# Variants of a minibinder against a Phytophthora NAD(P)-binding domain-containing protein

Target sequence, possibly one domain of the full protein: MVKYVLTGVGGNIGGHAADFAVEIKKPEDVLVLTSSDVSKISPERVANWKAKGAIVENADYLDVDSLKKVFEGAEAVAFISTWLFGDGRRGQMKNCIKAAKETGVKRPVLAS

Starting binder, 69 residues: DDEEEARRIARRLGKVADDPNIVHGLAIALMLKYPNVSVIEIEAEATGKRYLAVREDDNVTIIELPPSN

The two are predicted to dock like this:
């Protein structure tokens, strides 16, 4: 059993990554797909991810402690920042990196 | 082995990857699961375009290759 986390699944690249990740995962692995607001993602797309065994959750990228709870026990976390817009996007990435370091994530994966 | 499995999956799933953002998503998903894979070729069958996915310093990027002759 291995836990993986994929952030930014509401974006273009992140959504495609999530689509493929659910096809690749083993049944015994835990795949967590996060977005700042899951309600903005197509309900059909979210339902497909869940049907294929993924956990889909909101993550508050402004709250390091919230991120730490999501990242707890994860082998790898993917940070997809190319779709982040507006004020605070740099701080959100810093919060993700801090949370990953503090929970001991072994393999960060970045996409920019 | 992981590299063989990742390449097998890339060939299978790359068939539906018909633009660079989809290719980038596939590369991220593969490299998230397979830690020993830092370079993989993805062929987008619908367009005939070929891509090289590269992970350097944990950063995953996509490079479009020139057409084969």
């Amino acid at each position: 059993m291995v836990k993986y986390v994929l952030t930014g699944v509401g974006g273009n690249i992140g959504g495609h990554a999530a689509d493929f990740a659910v096809e690749i995962k083993k049944p015994e692995d835990v795949l967590v797909l996060t977005s700042s607001d899951v309600s903005k993602i197509s309900p059909e797309r979210v339902a497909n991810w869940k049907a294929k065994g993924a956990i889909v959750e909101n993550a508050d990228y402004l709250d390091v402690d919230s991120l730490k709870k999501v990242f707890e026990g994860a082998e790898a976390v993917a940070f997809i920042s190319t779709w982040l817009f507006g004020d605070g996007r740099r701080g959100q990435m810093k919060n993700c990196i801090k949370a990953a370091k503090e929970t001991g994530v072994k393999r960060p994966v970045l996409a920019s | 082995d992981d590299e063989e499995e990742a390449r097998r999956i890339a060939r299978r799933l790359g068939k539906v990857a018909d633009d660079p953002n989809i290719v980038h998503g596939l590369a991220i998903a593969l490299m998230l699961k397979y830690p020993n894979v830092s370079v993989i070729e993805i062929e987008a069958e619908a367009t005939g375009k070929r891509y090289l996915a590269v992970r350097e310093d944990d950063n995953v990027t996509i490079i479009e290759l020139p057409p084969s002759n």

The site on this Phytophthora NAD(P)-binding domain-containing protein is largely hydrophobic. A target helix presents I13, H16, A17, F20, A21 and I24, beside target strands carrying Y4, A76 to I80 and R107 to A111. The binder's second helix lies across both regions, its first helix meets target F20 and I24, and its D58 and V60 form backbone hydrogen bonds with target L110.

Every structure and binding outcome here is computed, not measured. Each variant changes the template, the best binder so far, and is compared with it. Residues belong to the binder unless marked as the target's.

## 1. Positions 26 and 58

With L to D at position 26 and D to L at position 58, computed binding goes down. Loop residue 58 keeps its contacts with target P108 and L110. D26 still meets target F20, but a carboxylate probably suits that aromatic ring less than leucine does.

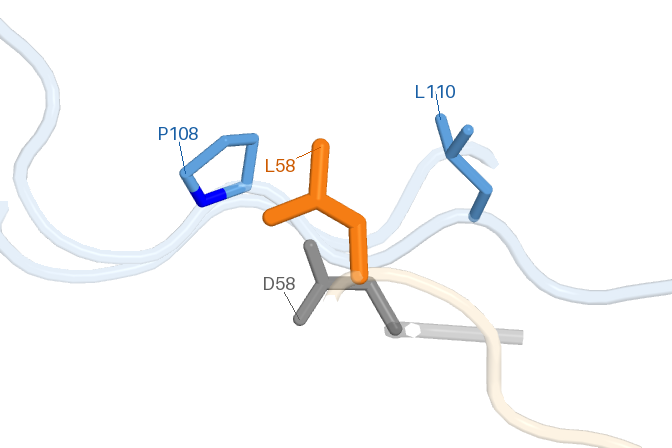
D to L at position 58, with the old side chain gray, the new one orange and target P108 and L110 blue. Dashes in these pictures mark polar contacts in a single prediction; some don't hold up in repeat predictions, and the text doesn't count them.

## 2. Positions 28 and 32

Combining I to P at position 28 with L to Y at position 32 ranks far lower, and no reliable complex emerges. In the template, I28 touches target A17, I80 and A111, and L32 touches target Y4, A76 and V77. Proline may disrupt the second helix, and tyrosine may crowd the target strands.

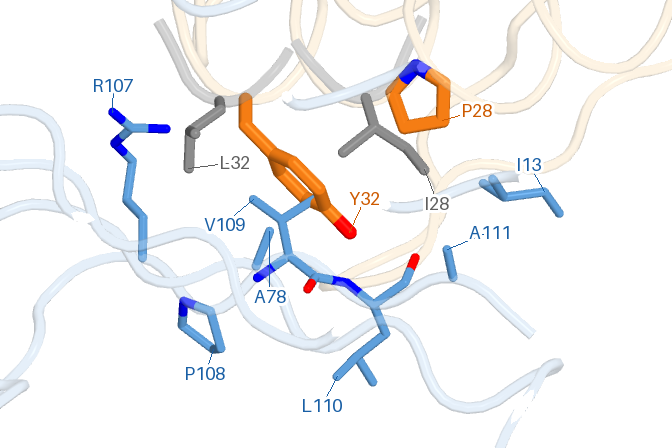
I to P at position 28 and L to Y at position 32, overlaid on the template's pose near target I13, A78 and V109.

## 3. Positions 25 and 34

Predicted binding is much weaker after G to V at position 25 and Y to D at position 34, and the binder's placement becomes uncertain. G25 only grazes target I13, H16, A17 and F20, as Y34 does target I24. Branched valine may not fit between the helices, while aspartate brings charge near a nonpolar surface.

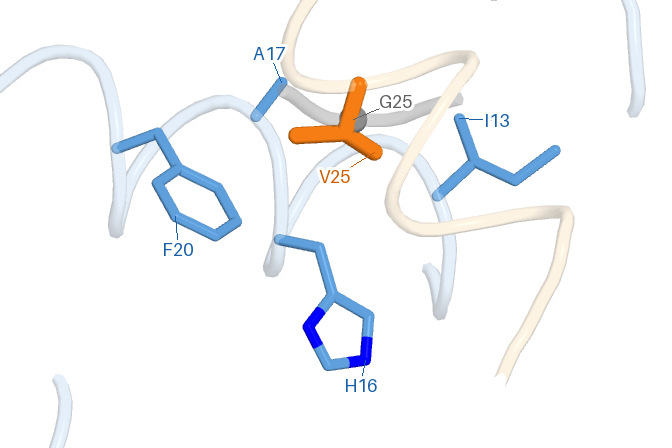
G to V at position 25, with target I13, H16, A17 and F20.

## 4. Positions 13 and 31

Changing L to Y at position 13 and M to A at position 31 is predicted to weaken binding. A31 preserves the backbone hydrogen bond to target R107. On the first helix, Y13 keeps target F20 but loses target I24, as does L30, so poorer coverage of that isoleucine may contribute.

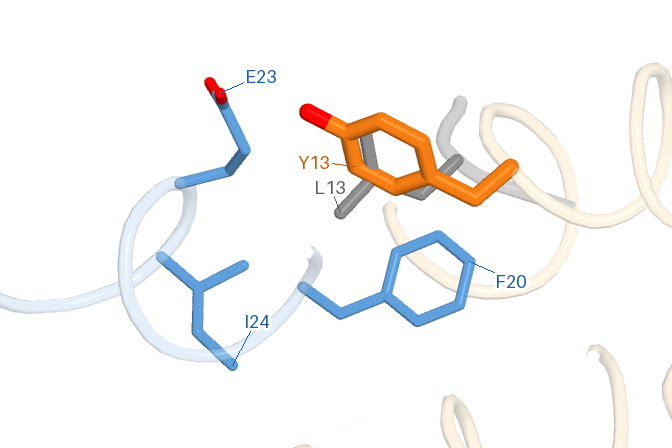
L to Y at position 13, beside target F20, E23 and I24.

## 5. Positions 21 and 32

Computed binding falls sharply with N to L at position 21 and L to F at position 32. Residue 21 still meets target N12 and I13, and F32 additionally reaches target V5, L6, A78 and V109. However, I28 leaves target I80 and M31 loses its hydrogen bond to target R107, suggesting that the ring displaces the helix.

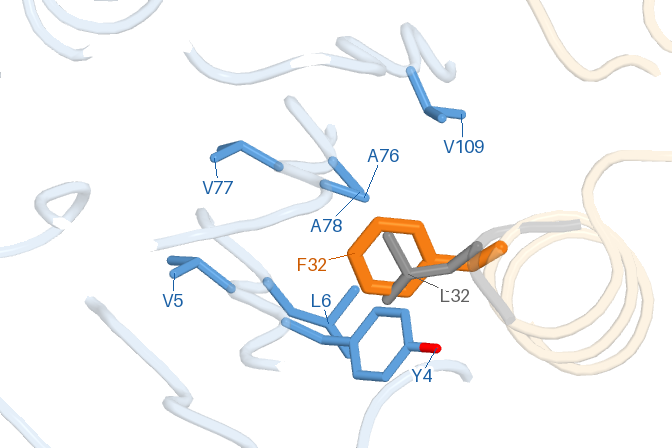
L to F at position 32, among target Y4, L6, A78 and V109.

## 6. Positions 26 and 32

The variant with L to R at position 26 and L to K at position 32 ranks much lower and cannot be placed confidently. The template's leucines cover target F20 and the patch around target Y4 and V77, where burying positive charges is probably costly.

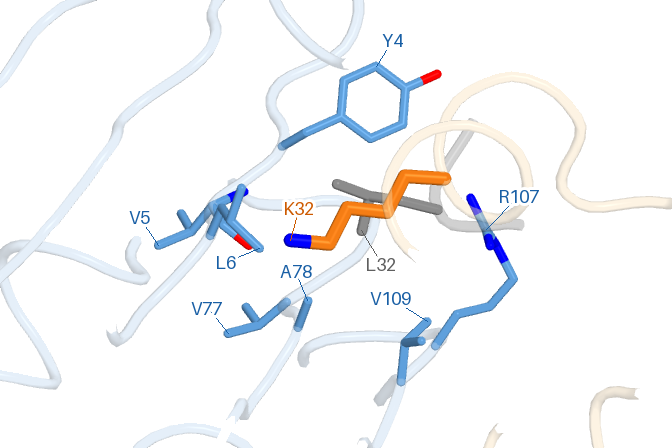
L to K at position 32, overlaid on the template's pose near target Y4, V77 and R107.

## 7. Positions 29 and 58

Together, A to K at position 29 and D to F at position 58 greatly weaken predicted binding, leaving no dependable structure. A29 sits against target F20 and A21, where a long, charged lysine probably lacks room. An effect of phenylalanine near target P108 cannot be excluded.

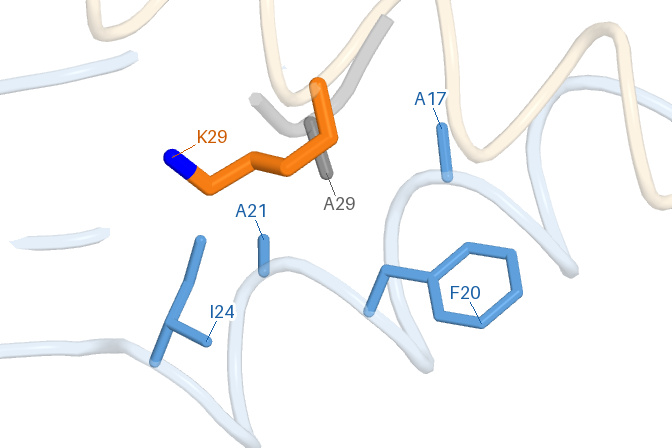
A to K at position 29, with target A17, F20, A21 and I24.

## 8. Positions 32 and 60

Pairing L to F at position 32 with V to S at position 60 sends computed binding far down. F32 again touches more of the target strands, and S60 adds a hydrogen bond to the backbone of target L110. Yet I9, L13 and L30 all lose target I24, again suggesting that a ring at 32 shifts the binder.

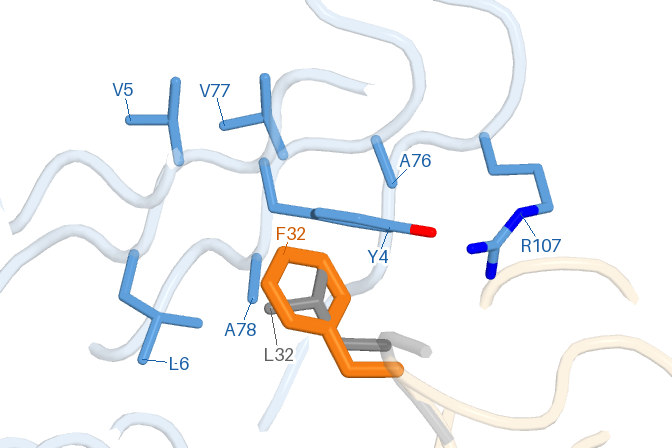
L to F at position 32, near target Y4, V77, A78 and R107.

## 9. Positions 32 and 60

Predicted binding holds about level with L to P at position 32 and V to L at position 60. P32 gives up target Y4, A76 and V77 but retains the backbone hydrogen bond to target R107. Both new residues touch target V109, and K33 reaches target Y4, perhaps compensating. Neither change is kept.

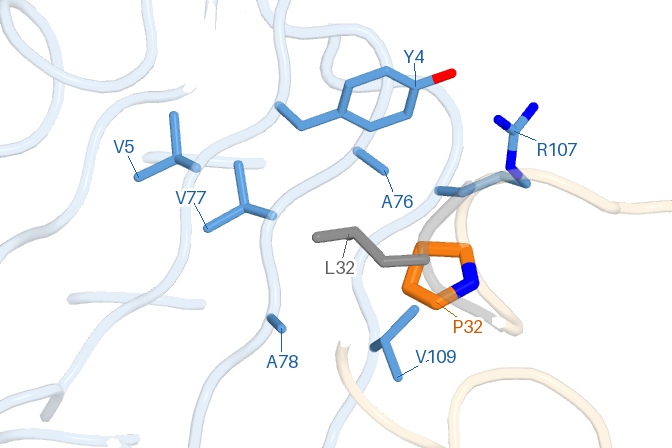
L to P at position 32, with target Y4, V77, R107 and V109.

## 10. Positions 26 and 32

With L to F at position 26 and L to P at position 32, the binder ranks far lower and has no convincing orientation. Since variant 9 tolerates this proline, either phenylalanine fits poorly against target F20 or proline needs the support of L60.

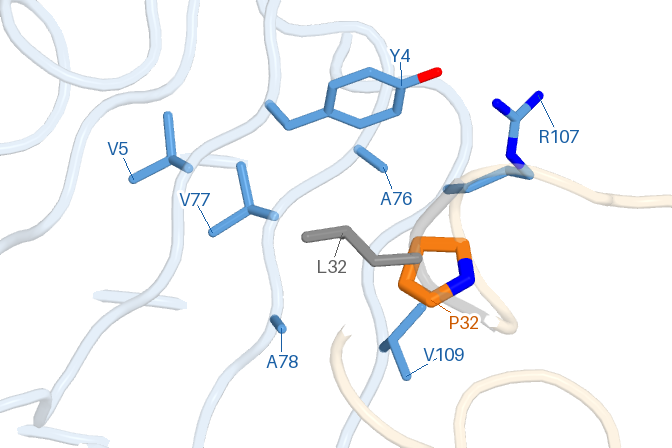
L to P at position 32, beside target Y4, A76, V77 and V109.

## 11. Positions 28 and 58

Changing I to V at position 28 and D to S at position 58 leaves computed binding about the same. The shorter V28 holds target A17 and I80 but loses target A111, which H24 picks up. S58 adds a hydrogen bond to the backbone of target P108, without evident net benefit.

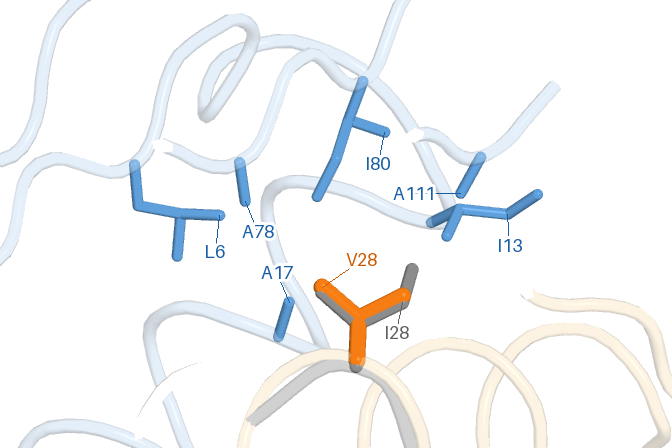
I to V at position 28, near target A17, I80 and A111.

## 12. Positions 26 and 60

Predicted binding is far weaker with L to Q at position 26 and V to A at position 60. Q26 stays on target F20, and A60 makes backbone hydrogen bonds with target S112 as well as L110. As in variant 1, I9 and L13 lose target I24 and V16 loses target F20, so a polar residue at 26 may unsettle the first helix.

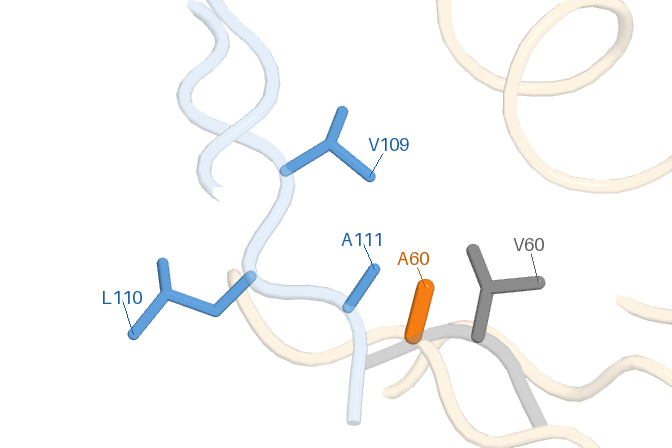
V to A at position 60, alongside target V109, L110 and A111.

## 13. Positions 22 and 33

With I to Q at position 22 and K to L at position 33, computed binding goes up. Q22 keeps target H16 but releases target F20. K33 touches target I24 and forms a salt bridge with target D29, but lies near the like charge of target K26. L33 instead rests against target Y4, A21, I24 and K25, and this broader packing plausibly outweighs the lost bridge. Nearby, L32 gains target A78 and Y34 gains target I24. Both changes enter the template.

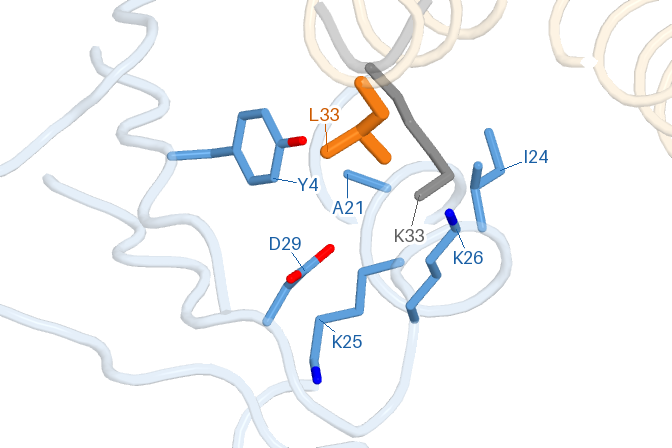
K to L at position 33, among target Y4, A21, I24, K25, K26 and D29.

## 14. Positions 58 and 59

The combination of D to K at position 58 and N to Q at position 59 ranks about level with the new template. Contacts with target P108 and L110 persist, and Q59 adds a hydrogen bond to target S112. Tolerance of the charge reversal suggests that backbone pairing matters most here.

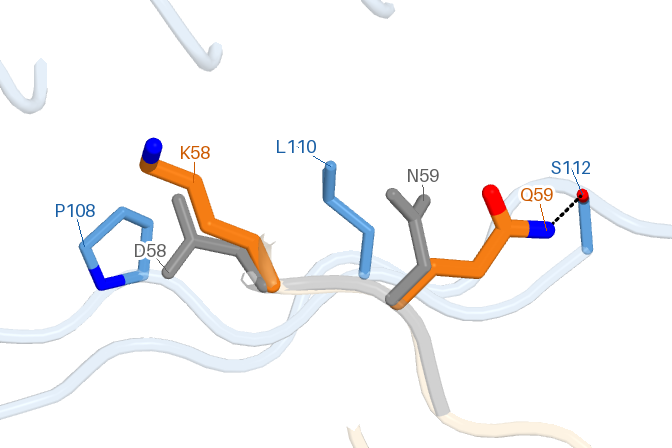
D to K at position 58 and N to Q at position 59, with target P108, L110 and S112.

## 15. Positions 25 and 35

Changing G to A at position 25 and P to A at position 35 is predicted to strengthen binding. A25 settles against target I13, H16, A17 and F20, which glycine only skims. Its methyl group may fill a gap too small for valine and steady the helix. A35 largely withdraws from target R107, while R55 gains that contact and a hydrogen bond to the backbone of target P108. Either change could be responsible, and both join the template.

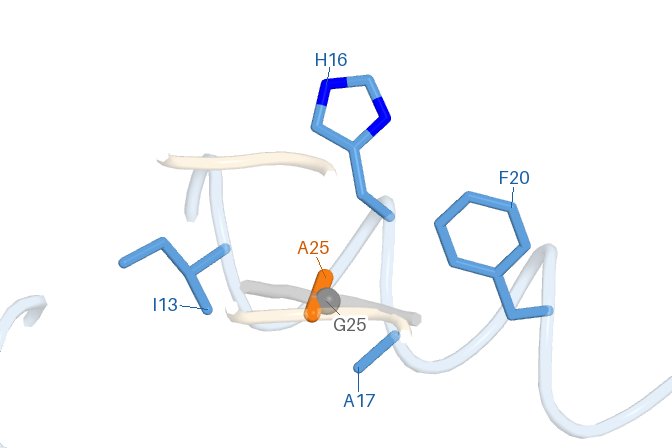
G to A at position 25, with target I13, H16, A17 and F20.

## 16. Positions 34 and 58

Predicted binding is weaker after Y to A at position 34 and D to G at position 58. A34 scarcely reaches target I24, which the tyrosine covers, and L33 loses target K25. G58 retains its backbone hydrogen bond to target L110 but sheds the packing against target P108 and L110.

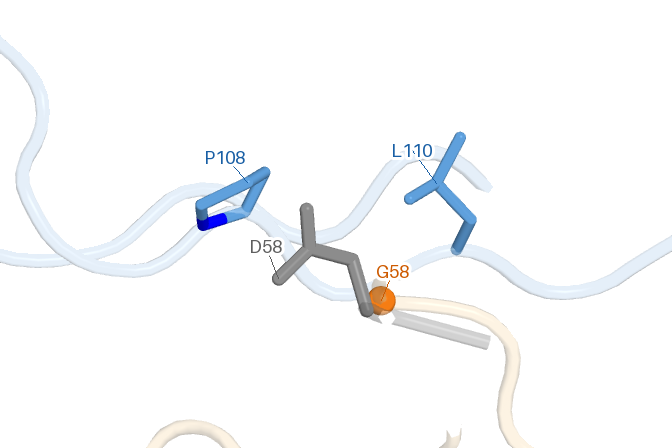
D to G at position 58, beside target P108 and L110.

## 17. Positions 31 and 58

Computed binding is essentially unchanged by M to F at position 31 with D to G at position 58. F31 keeps the backbone bond to target R107 and adds contact with target V109, while G58 behaves as before. This points to the loss of Y34 as the cost in variant 16, unless F31 compensates for glycine here.

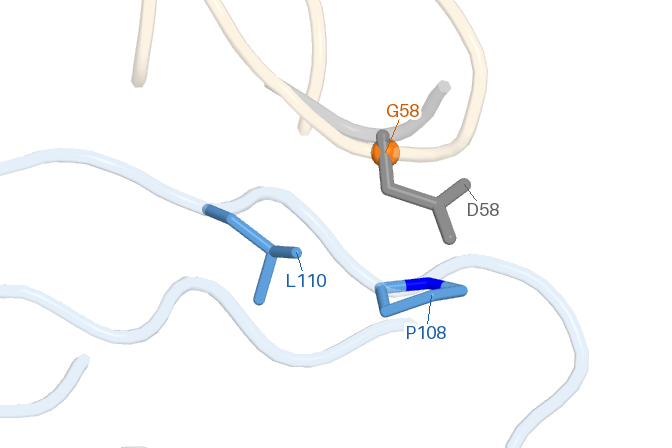
D to G at position 58, with target P108 and L110.

## 18. Positions 55 and 59

With R to I at position 55 and N to K at position 59, the variant ranks about the same, and the template stands. On the second strand, I55 trades contacts with target R107 and P108 for target V109, while A35 picks up target R107, possibly evening the exchange. K59 remains against target L110.

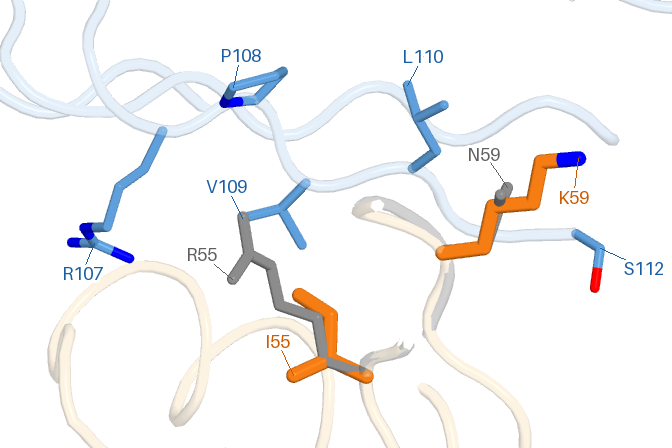
R to I at position 55 and N to K at position 59, near target R107, P108, V109 and L110.

## The final design and what the target favors

The best design is variant 15, which carries I to Q at position 22, G to A at position 25, K to L at position 33 and P to A at position 35. It ranks far higher than the start, with a confidently predicted interface.

Final sequence: DDEEEARRIARRLGKVADDPNQVHALAIALMLLYANVSVIEIEAEATGKRYLAVREDDNVTIIELPPSN

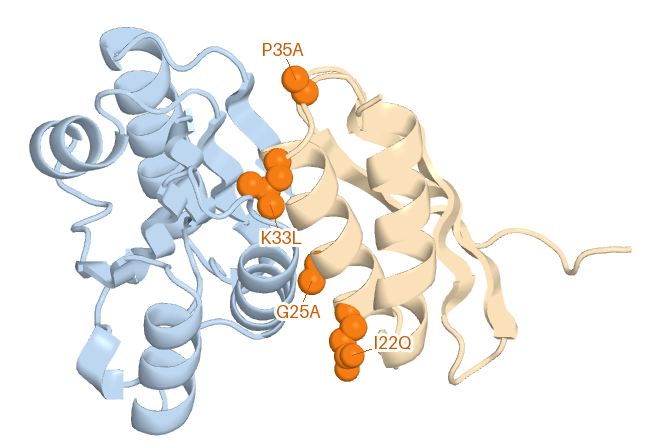
The final complex, with the target pale blue, the binder pale orange and side chains that differ from the start as orange spheres.

The predictions favor a closely fitted, nonpolar face on the second helix, although paired changes make each position's preference an inference. Alanines at 25 and 29 suit the tight approach to the target helix. Aliphatic residues at 28 and 32 suit the target strands, and leucine at 33 spans target Y4 and I24. L13, L26, L30 and Y34 together cover target F20 and I24. Positions 58 to 60 accept several side chains while maintaining backbone pairing with target L110.

The predictions disfavor aromatic or charged residues at 32, replacing L26, proline at 28, and larger side chains such as valine at 25 or lysine at 29. Extra hydrogen bonds from positions 58 to 60 bring no evident computed gain, and added contacts are a poor guide when packing is lost elsewhere.